Biochemist: A tryptophan lies among charged side chains in this site on a bacterial GP-PDE domain-containing protein.

The target sequence is: MDTVRINDRKNCRIIAHRGLSGIECENSMPAFVAAGNRSYFGIETDVHVTSDGKYIIIHDDTTGRVAAGNDHPVEETDYETLRGIMLADRGGLTGRTDLRLPSLDEYFLVCERYGKTSVLELKNHMLPEHVAGIVSAARASGHLEKTVFISFDLDNMIELRRLLPEHRLQFLTGGCDAHTLERLKKYRLDLDIYYPSLTKEIVDEVHANGLEVNCWTCDNAADAERLIGMGVDYITTNILE

The starting 79-residue minibinder is: TAETKRNAKRFAAGEANADPLTDAFVESVRSNDFGMALQILRFFRKFPEAEERFIREASERYPGGREQVEKVTRLDRLR

The predicted pose of the binder on its target:
Amino acid sequence: MDTVRINDRKNCRIIAHRGLSGIECENSMPAFVAAGNRSYFGIETDVHVTSDGKYIIIHDDTTGRVAAGNDHPVEETDYETLRGIMLADRGGLTGRTDLRLPSLDEYFLVCERYGKTSVLELKNHMLPEHVAGIVSAARASGHLEKTVFISFDLDNMIELRRLLPEHRLQFLTGGCDAHTLERLKKYRLDLDIYYPSLTKEIVDEVHANGLEVNCWTCDNAADAERLIGMGVDYITTNILE
Amino acid sequence: TAETKRNAKRFAAGEANADPLTDAFVESVRSNDFGMALQILRFFRKFPEAEERFIREASERYPGGREQVEKVTRLDRLR
């Protein structure tokens, strides 16, 4: 199994969604290392706050889908329990000791090791102290200057902007109308949009305001070439390279 | 928000109807701002009976409410 190649990326930067998740298990150390060894500009992942205030890497609010039905509510479970869960391989079987929910620090370690931008999604609404704790973890890793924070939650993004006045931040959206654009301008947030909602007009408007455009989740090479032709700055993908 | 969290708790406890959450959900989806819609749906994943009540009551008030919940849920999984 190998990546699907884009004919001409031009200036577009490709982000590995949950690591190279089209080949390795999503949000796992193998997926991060696989992306680290390829041409990706960055590696995207998802962070939750555990019941005891620590940071764990997983997309879903529960573990069942990635852990062969061993189901725990992530934000209601302590860190040590979550770290002990064995993830399913791509065949749905458990047994590989390298398939565990990563820590935030392990994710940063891989990104720093391979010189990849960290694209870090803050899942759900977080208390300001946890947003600050995640920024502190990025700073302590030495990888903060190569970290882009993203979230669907505007309050997370506002708190991130307060903590990081000049940093790259992307606001996750399902589309971009005038209301969306007003928020991007007010808080100086790049657009990170569901790619079927993106148009050339939206790209041009975002660029006219000095902001950048990322889009997700594009696994089709022909669609990626159209998006690149529109002038998108990033494409987030499970399998394209 | 704190207000959305309070409304969701009261609804799940059976102390309020779905109307404030439905209005917040519809406005969130209409404005292409998934954050509030996702916050509401994620709260209900802890309370499956409340989620079904929410979908039912929202659909009675806003035609297509169930389809919008399913759309947001699908997009969240893809993201």

How are its mutants judged?

Structural biologist: Structures and outcomes alike come from computation, with nothing measured by experiment. Every replacement is in the binder, and each mutant is compared with the parent sequence, meaning the best design so far.

Biochemist: Is Gly35→Gln a gain, a loss or neutral for binding?

Structural biologist: A large predicted loss. Gly35, in binder helix 3, just grazes target Phe152, and the mutant cannot be placed reliably on the target. Glycine has no side chain, so there may be no room for glutamine.

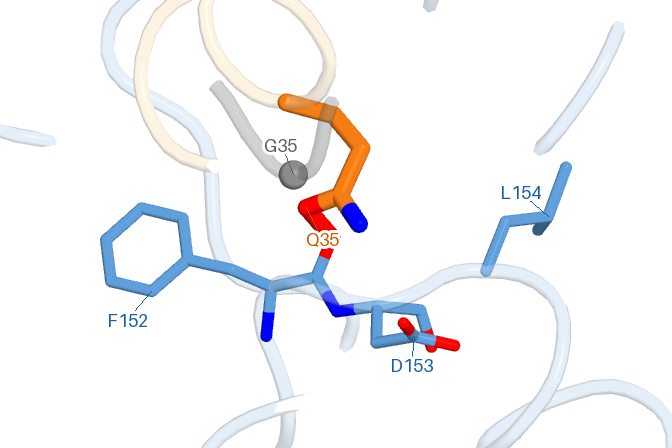
Gly35→Gln, with the old residue gray, the new one orange, and target Phe152, Asp153 and Leu154 blue. Dashes in these pictures mark polar contacts in a single prediction; some don't hold up in repeat predictions, and the text doesn't count them.

Biochemist: Would Phe34→Ile + Leu75→Pro be a gain or a loss?

Structural biologist: A large loss, as modelled. In the parent, Phe34 rests against target Phe152 and Gly174, and Leu75 against target Tyr194. The mutant has no dependable binding position. Proline could distort binder helix 5, but either replacement may be responsible.

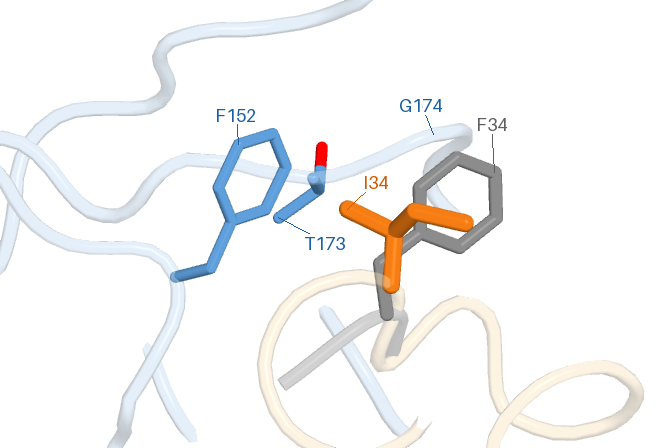
Phe34→Ile, overlaid on the parent's pose, with target Phe152, Thr173 and Gly174.

Biochemist: What's Asp33→Glu + Arg79→His likely to do to binding?

Structural biologist: It is predicted to enhance it, and this becomes the parent sequence. The longer Glu33 keeps the salt bridge to target Arg183, and adds packing around target Phe171 and a hydrogen bond to target His179. At the binder's tip, His79 trades arginine's salt bridges with target Glu44 and Glu121 for packing and a hydrogen bond, respectively, while staying against target Phe152, Leu172 and Trp216. The two replacements' contributions cannot be separated.

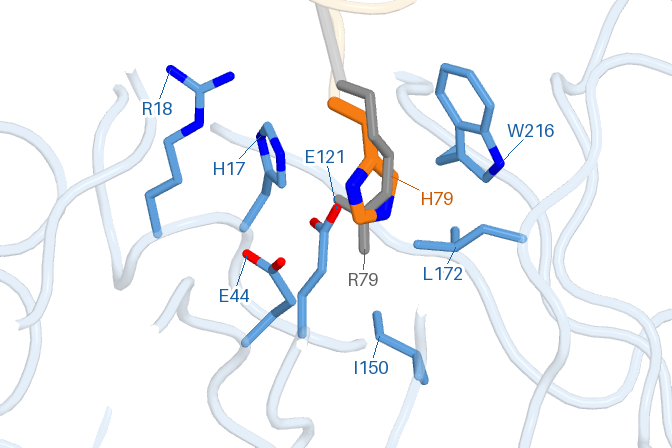
Arg79→His among target His17, Glu44, Glu121, Leu172 and Trp216.

Biochemist: How would you label Lys71→Phe?

Structural biologist: A large predicted gain, and it is carried forward. Lys71, in helix 5, has no lasting target contact, whereas phenylalanine meets target Tyr194. Binder Asn32 and Phe34 also pick up contacts with target Thr173. A rigid, nonpolar ring probably covers the tyrosine better than a flexible, charged chain.

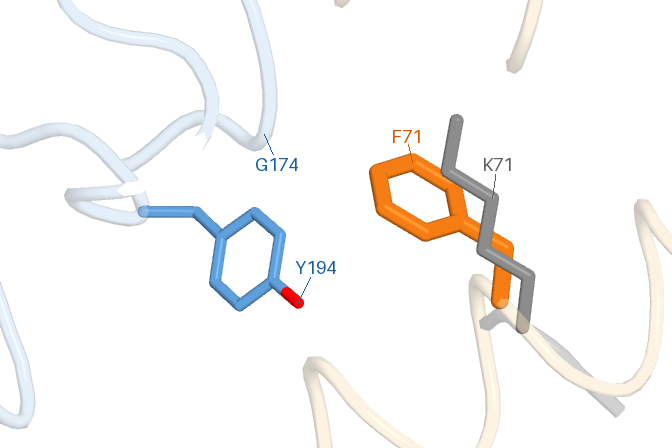
Lys71→Phe with target Gly174 and Tyr194.

Biochemist: Would Asn17→Asp + Phe34→His help or hurt?

Structural biologist: It hurts greatly in the prediction. Binder position 17 makes no stable target contact either way. His34 stays against target Gly174 and hydrogen-bonds to its backbone and to target Thr173, but binder Leu38 loses target Phe152. This patch may prefer a nonpolar ring, although an indirect effect of Asp17 remains possible.

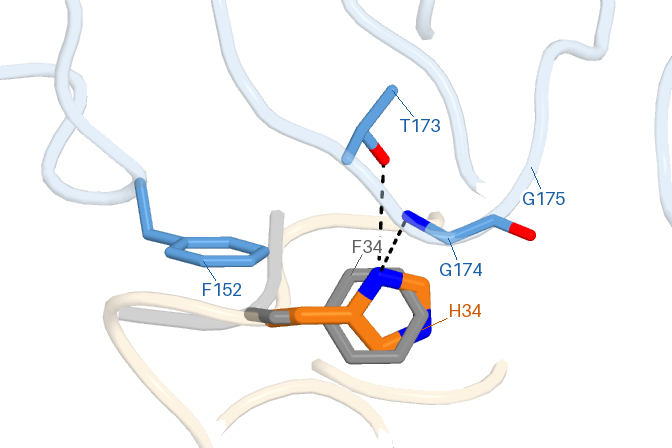
Phe34→His beside target Phe152, Thr173 and Gly174.

Biochemist: What should Lys46→Arg do to binding?

Structural biologist: It is expected to diminish it. Both side chains form a salt bridge from helix 3 to target Glu76. Elsewhere, binder Asn32 exchanges a backbone hydrogen bond to target Thr173 for a bond to target Asp177. These contacts don't clearly explain the loss.

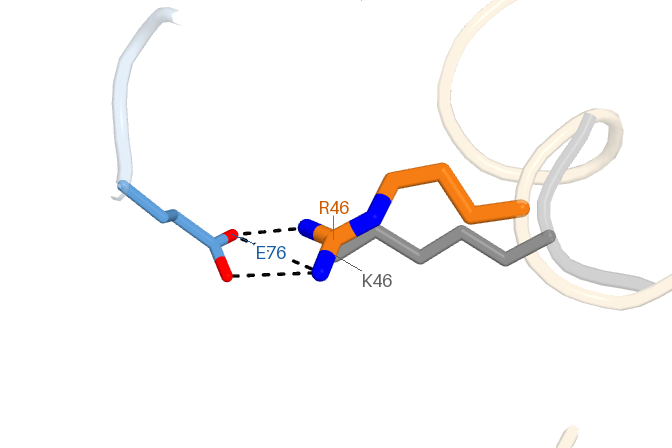
Lys46→Arg with target Glu76.

Biochemist: Gain, loss or neutral for His79→Ala?

Structural biologist: A computed loss. Alanine retains the backbone hydrogen bond to target His17 and still touches target Phe152 and Trp216, but no longer reaches target Glu44, Glu121 or Leu172. A methyl group presumably leaves this partly polar pocket underfilled.

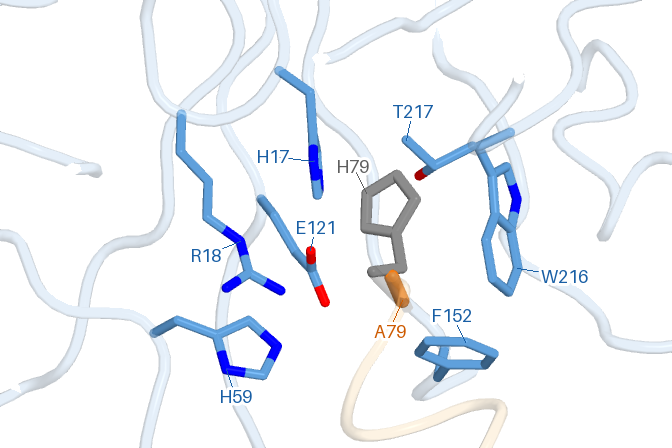
His79→Ala among target His17, Glu121, Phe152 and Trp216.

Biochemist: Would Phe71→Met be a gain or a loss?

Structural biologist: A large predicted loss. Methionine still meets target Tyr194, but binder Leu78 loses that tyrosine, and binder Asn32 loses its backbone bond to target Thr173. Being nonpolar seems insufficient here; the flat ring may also support the surrounding packing.

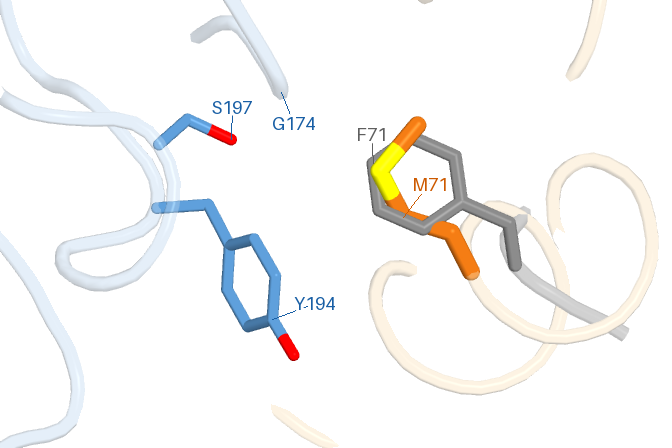
Phe71→Met near target Gly174, Tyr194 and Ser197.

Biochemist: What's the likely effect of Ser31→Asn + Arg74→Tyr?

Structural biologist: Weaker predicted binding. Like serine, Asn31 only brushes the target helix around His179. Tyr74 lies against target Tyr194, which arginine hardly reaches, while binder Leu75 loses target Gly174. Another aromatic contact thus doesn't guarantee improvement, though neither replacement can be blamed alone.

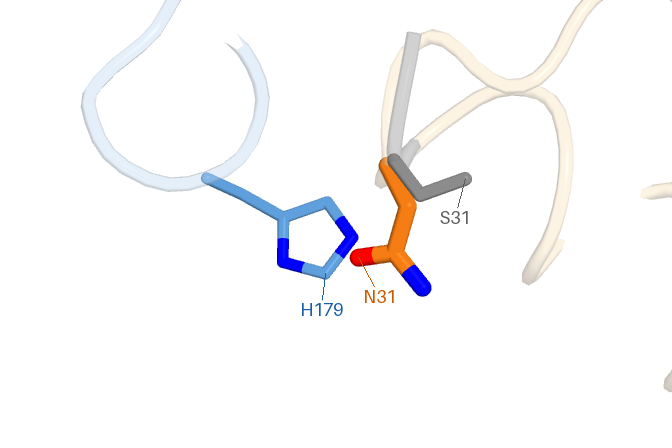
Ser31→Asn beside target His179.

Biochemist: Which label fits Lys46→His?

Structural biologist: Neutral, as computed, so the parent keeps lysine. Histidine gives up the salt bridge to target Glu76 and only skims target Thr62. That suggests the bridge contributes little, as is common for ion pairs exposed to water.

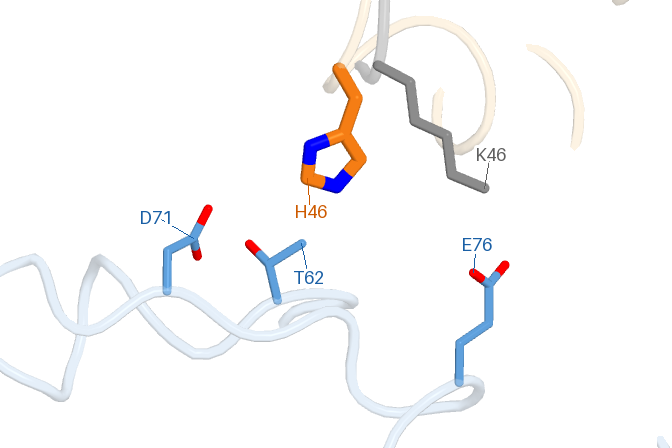
Lys46→His with target Thr62, Asp71 and Glu76.

Biochemist: Would binding gain or lose from Thr1→Tyr + Phe44→Leu?

Structural biologist: It gains in the model, and both replacements enter the parent sequence. Thr1 has no persistent partner, whereas Tyr1 lies against target His125 and Asp153 and hydrogen-bonds to the latter. Binder Gln39 also engages target Asn124 and His125, although binder Arg42 loses its salt bridge to target Asp61. Neither residue at binder position 44 holds a target contact, but Leu44 could contribute indirectly.

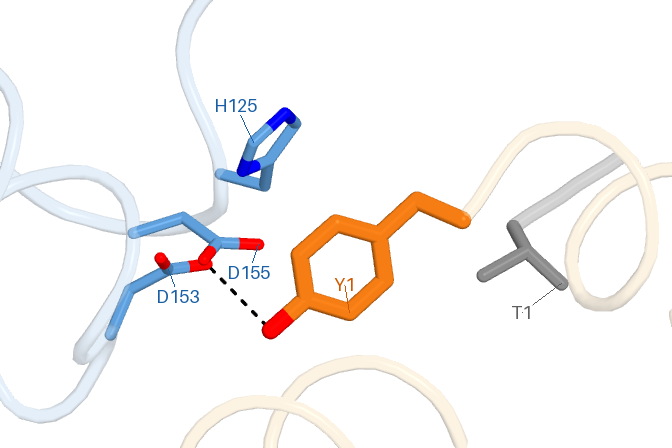
Thr1→Tyr with target His125, Asp153 and Asp155.

Biochemist: What's Glu33→Tyr + Arg42→Glu likely to do?

Structural biologist: Sharply diminish predicted binding. Tyr33 nestles against target Leu154, Phe171 and Arg183, but sacrifices the salt bridge to that arginine and the hydrogen bond to target His179. Glu42 loses the hydrogen bond to target Asn124 and brings negative charge near target Asp61 and Glu75. Poorer charge matching at either position could explain it.

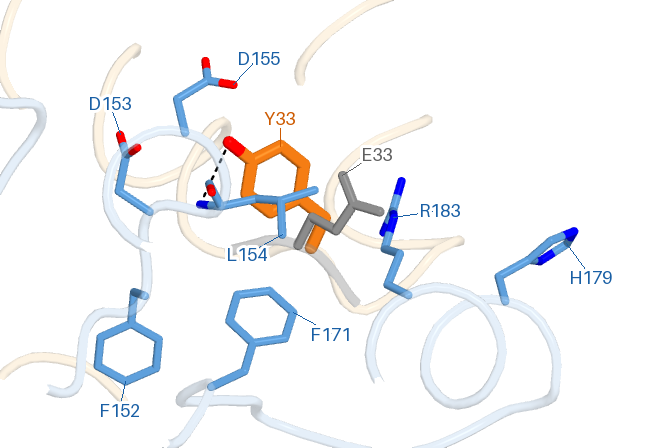
Glu33→Tyr among target Leu154, Phe171, His179 and Arg183.

Biochemist: How do you classify Tyr1→Arg + Leu75→Val?

Structural biologist: As a predicted loss. Arg1 stays against target His125 and forms salt bridges with target Asp153 and Asp155. The shorter Val75 keeps target Trp216 and picks up Phe152, but loses target Gly174 and Tyr194. The lost packing may outweigh the new ion pairs, though neither replacement is isolated.

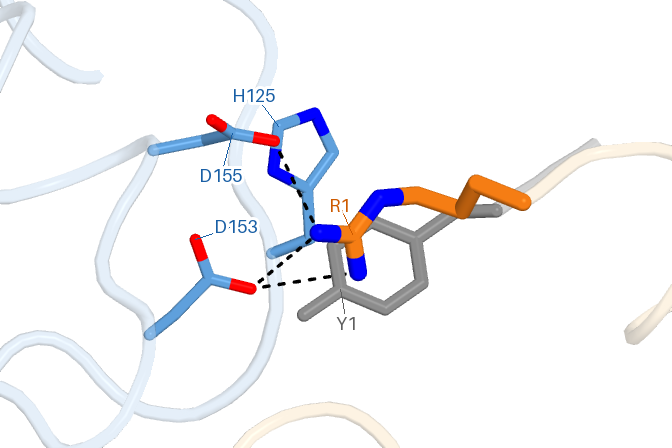
Tyr1→Arg with target His125, Asp153 and Asp155.

Biochemist: Is Phe34→Val + Arg77→Ala a gain or a loss?

Structural biologist: A modelled loss. Ala77 preserves the hydrogen bond to target Arg18, which uses the binder's backbone. Val34 touches target Phe152 instead of Thr173 and Gly174, and binder Asn32 loses its backbone bond to target Thr173. That points toward position 34, without clearing Ala77.

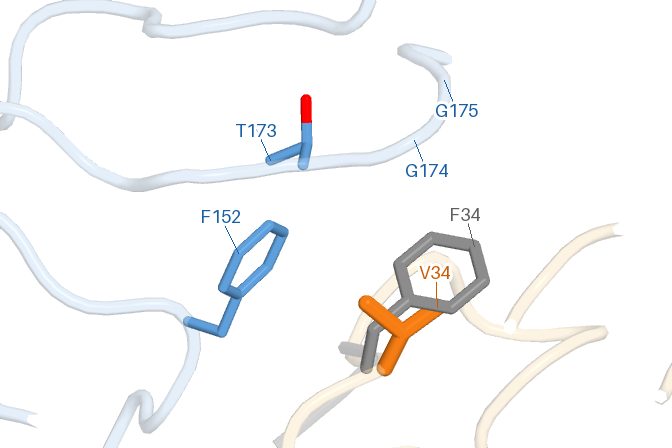
Phe34→Val beside target Phe152, Thr173 and Gly174.

Biochemist: What would Asn32→His + Leu38→Met do to binding?

Structural biologist: Little or nothing is predicted, so the parent stands. His32 keeps the backbone bond to target Thr173, and swaps a hydrogen bond to target Thr180 for packing against target Cys176 and Asp177. Met38 covers target Phe152 as leucine does. Both may be tolerated, or their effects may cancel.

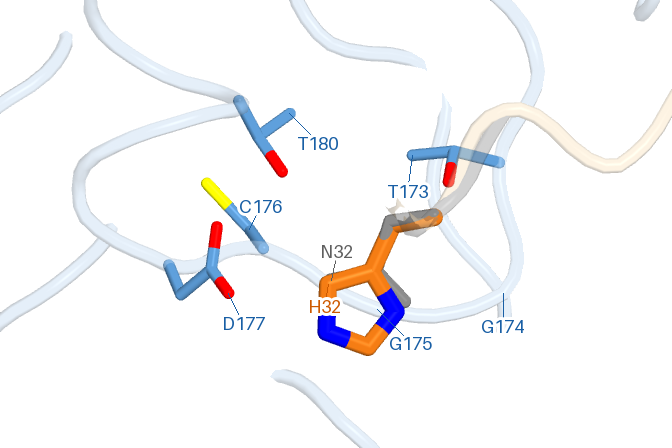
Asn32→His with target Thr173, Gly175, Cys176, Asp177 and Thr180.

Biochemist: Is Phe34→Leu a gain, a loss or neutral?

Structural biologist: A predicted loss. Like valine, leucine contacts target Phe152 in place of Thr173 and Gly174. Binder Asn32 again loses its backbone bond, and binder Leu75 loses target Gly174. This lone replacement suggests that phenylalanine's broad face fits that stretch better than a branched chain.

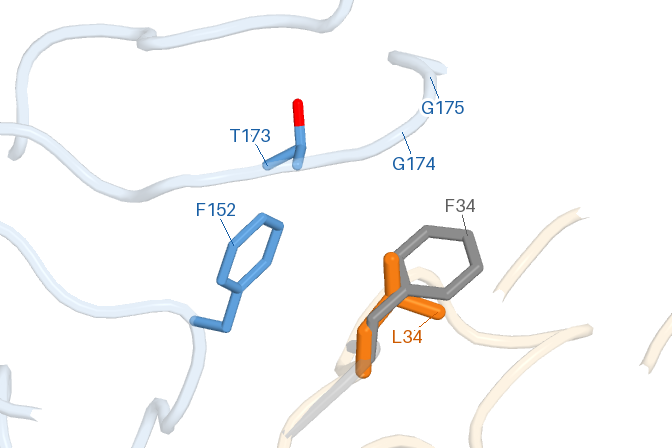
Phe34→Leu beside target Phe152, Thr173 and Gly174.

Biochemist: Would Arg30→His + Ser31→Leu be a gain or a loss?

Structural biologist: Neither, by prediction, and the parent is unchanged. Binder position 30 only grazes target Asp177 either way. Leu31 makes fuller contact with target His179 than serine does, but this end of helix 2 appears to offer little benefit.

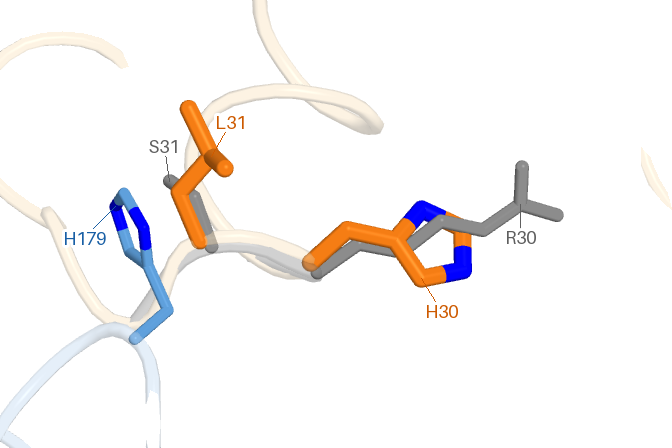
Arg30→His + Ser31→Leu with target His179.

Biochemist: Which design is best overall?

Structural biologist: The one carrying Thr1→Tyr + Asp33→Glu + Phe44→Leu + Lys71→Phe + Arg79→His. It is predicted to bind far better than the start, and its interface is modelled with confidence.

Its sequence is: YAETKRNAKRFAAGEANADPLTDAFVESVRSNEFGMALQILRFLRKFPEAEERFIREASERYPGGREQVEFVTRLDRLH

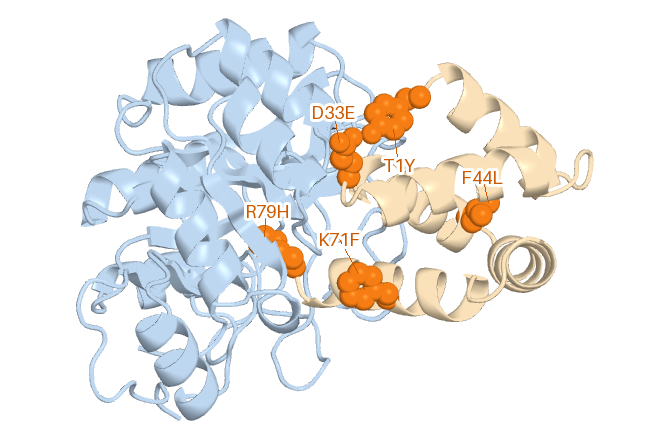
The final complex, with the target pale blue, the binder pale orange and side chains that differ from the start as orange spheres.

Biochemist: So what does this target want from a binder?

Structural biologist: The predictions favor phenylalanine at binder positions 71 and 34, the first against target Tyr194 and the second along target Thr173 and Gly174. Binder Leu75 and Leu78 extend that nonpolar surface over target Tyr194 and Trp216. Beside target Phe152, they favor glycine at binder position 35, where the two backbones hydrogen-bond. At binder position 79, they prefer histidine, which both packs and bonds to target Glu121, to alanine.

They also favor binder Glu33 facing target His179 and Arg183, and binder Tyr1 beside target His125 and Asp153, though both rest on paired replacements. Binder position 46 accepts lysine or histidine better than arginine.

They disfavor glutamine's bulk at binder position 35, smaller side chains at 34 and flexible chains at 71. Less certainly, because other replacements accompany them, they argue against proline or valine at binder position 75 and an acid at 42, next to the target's own acids.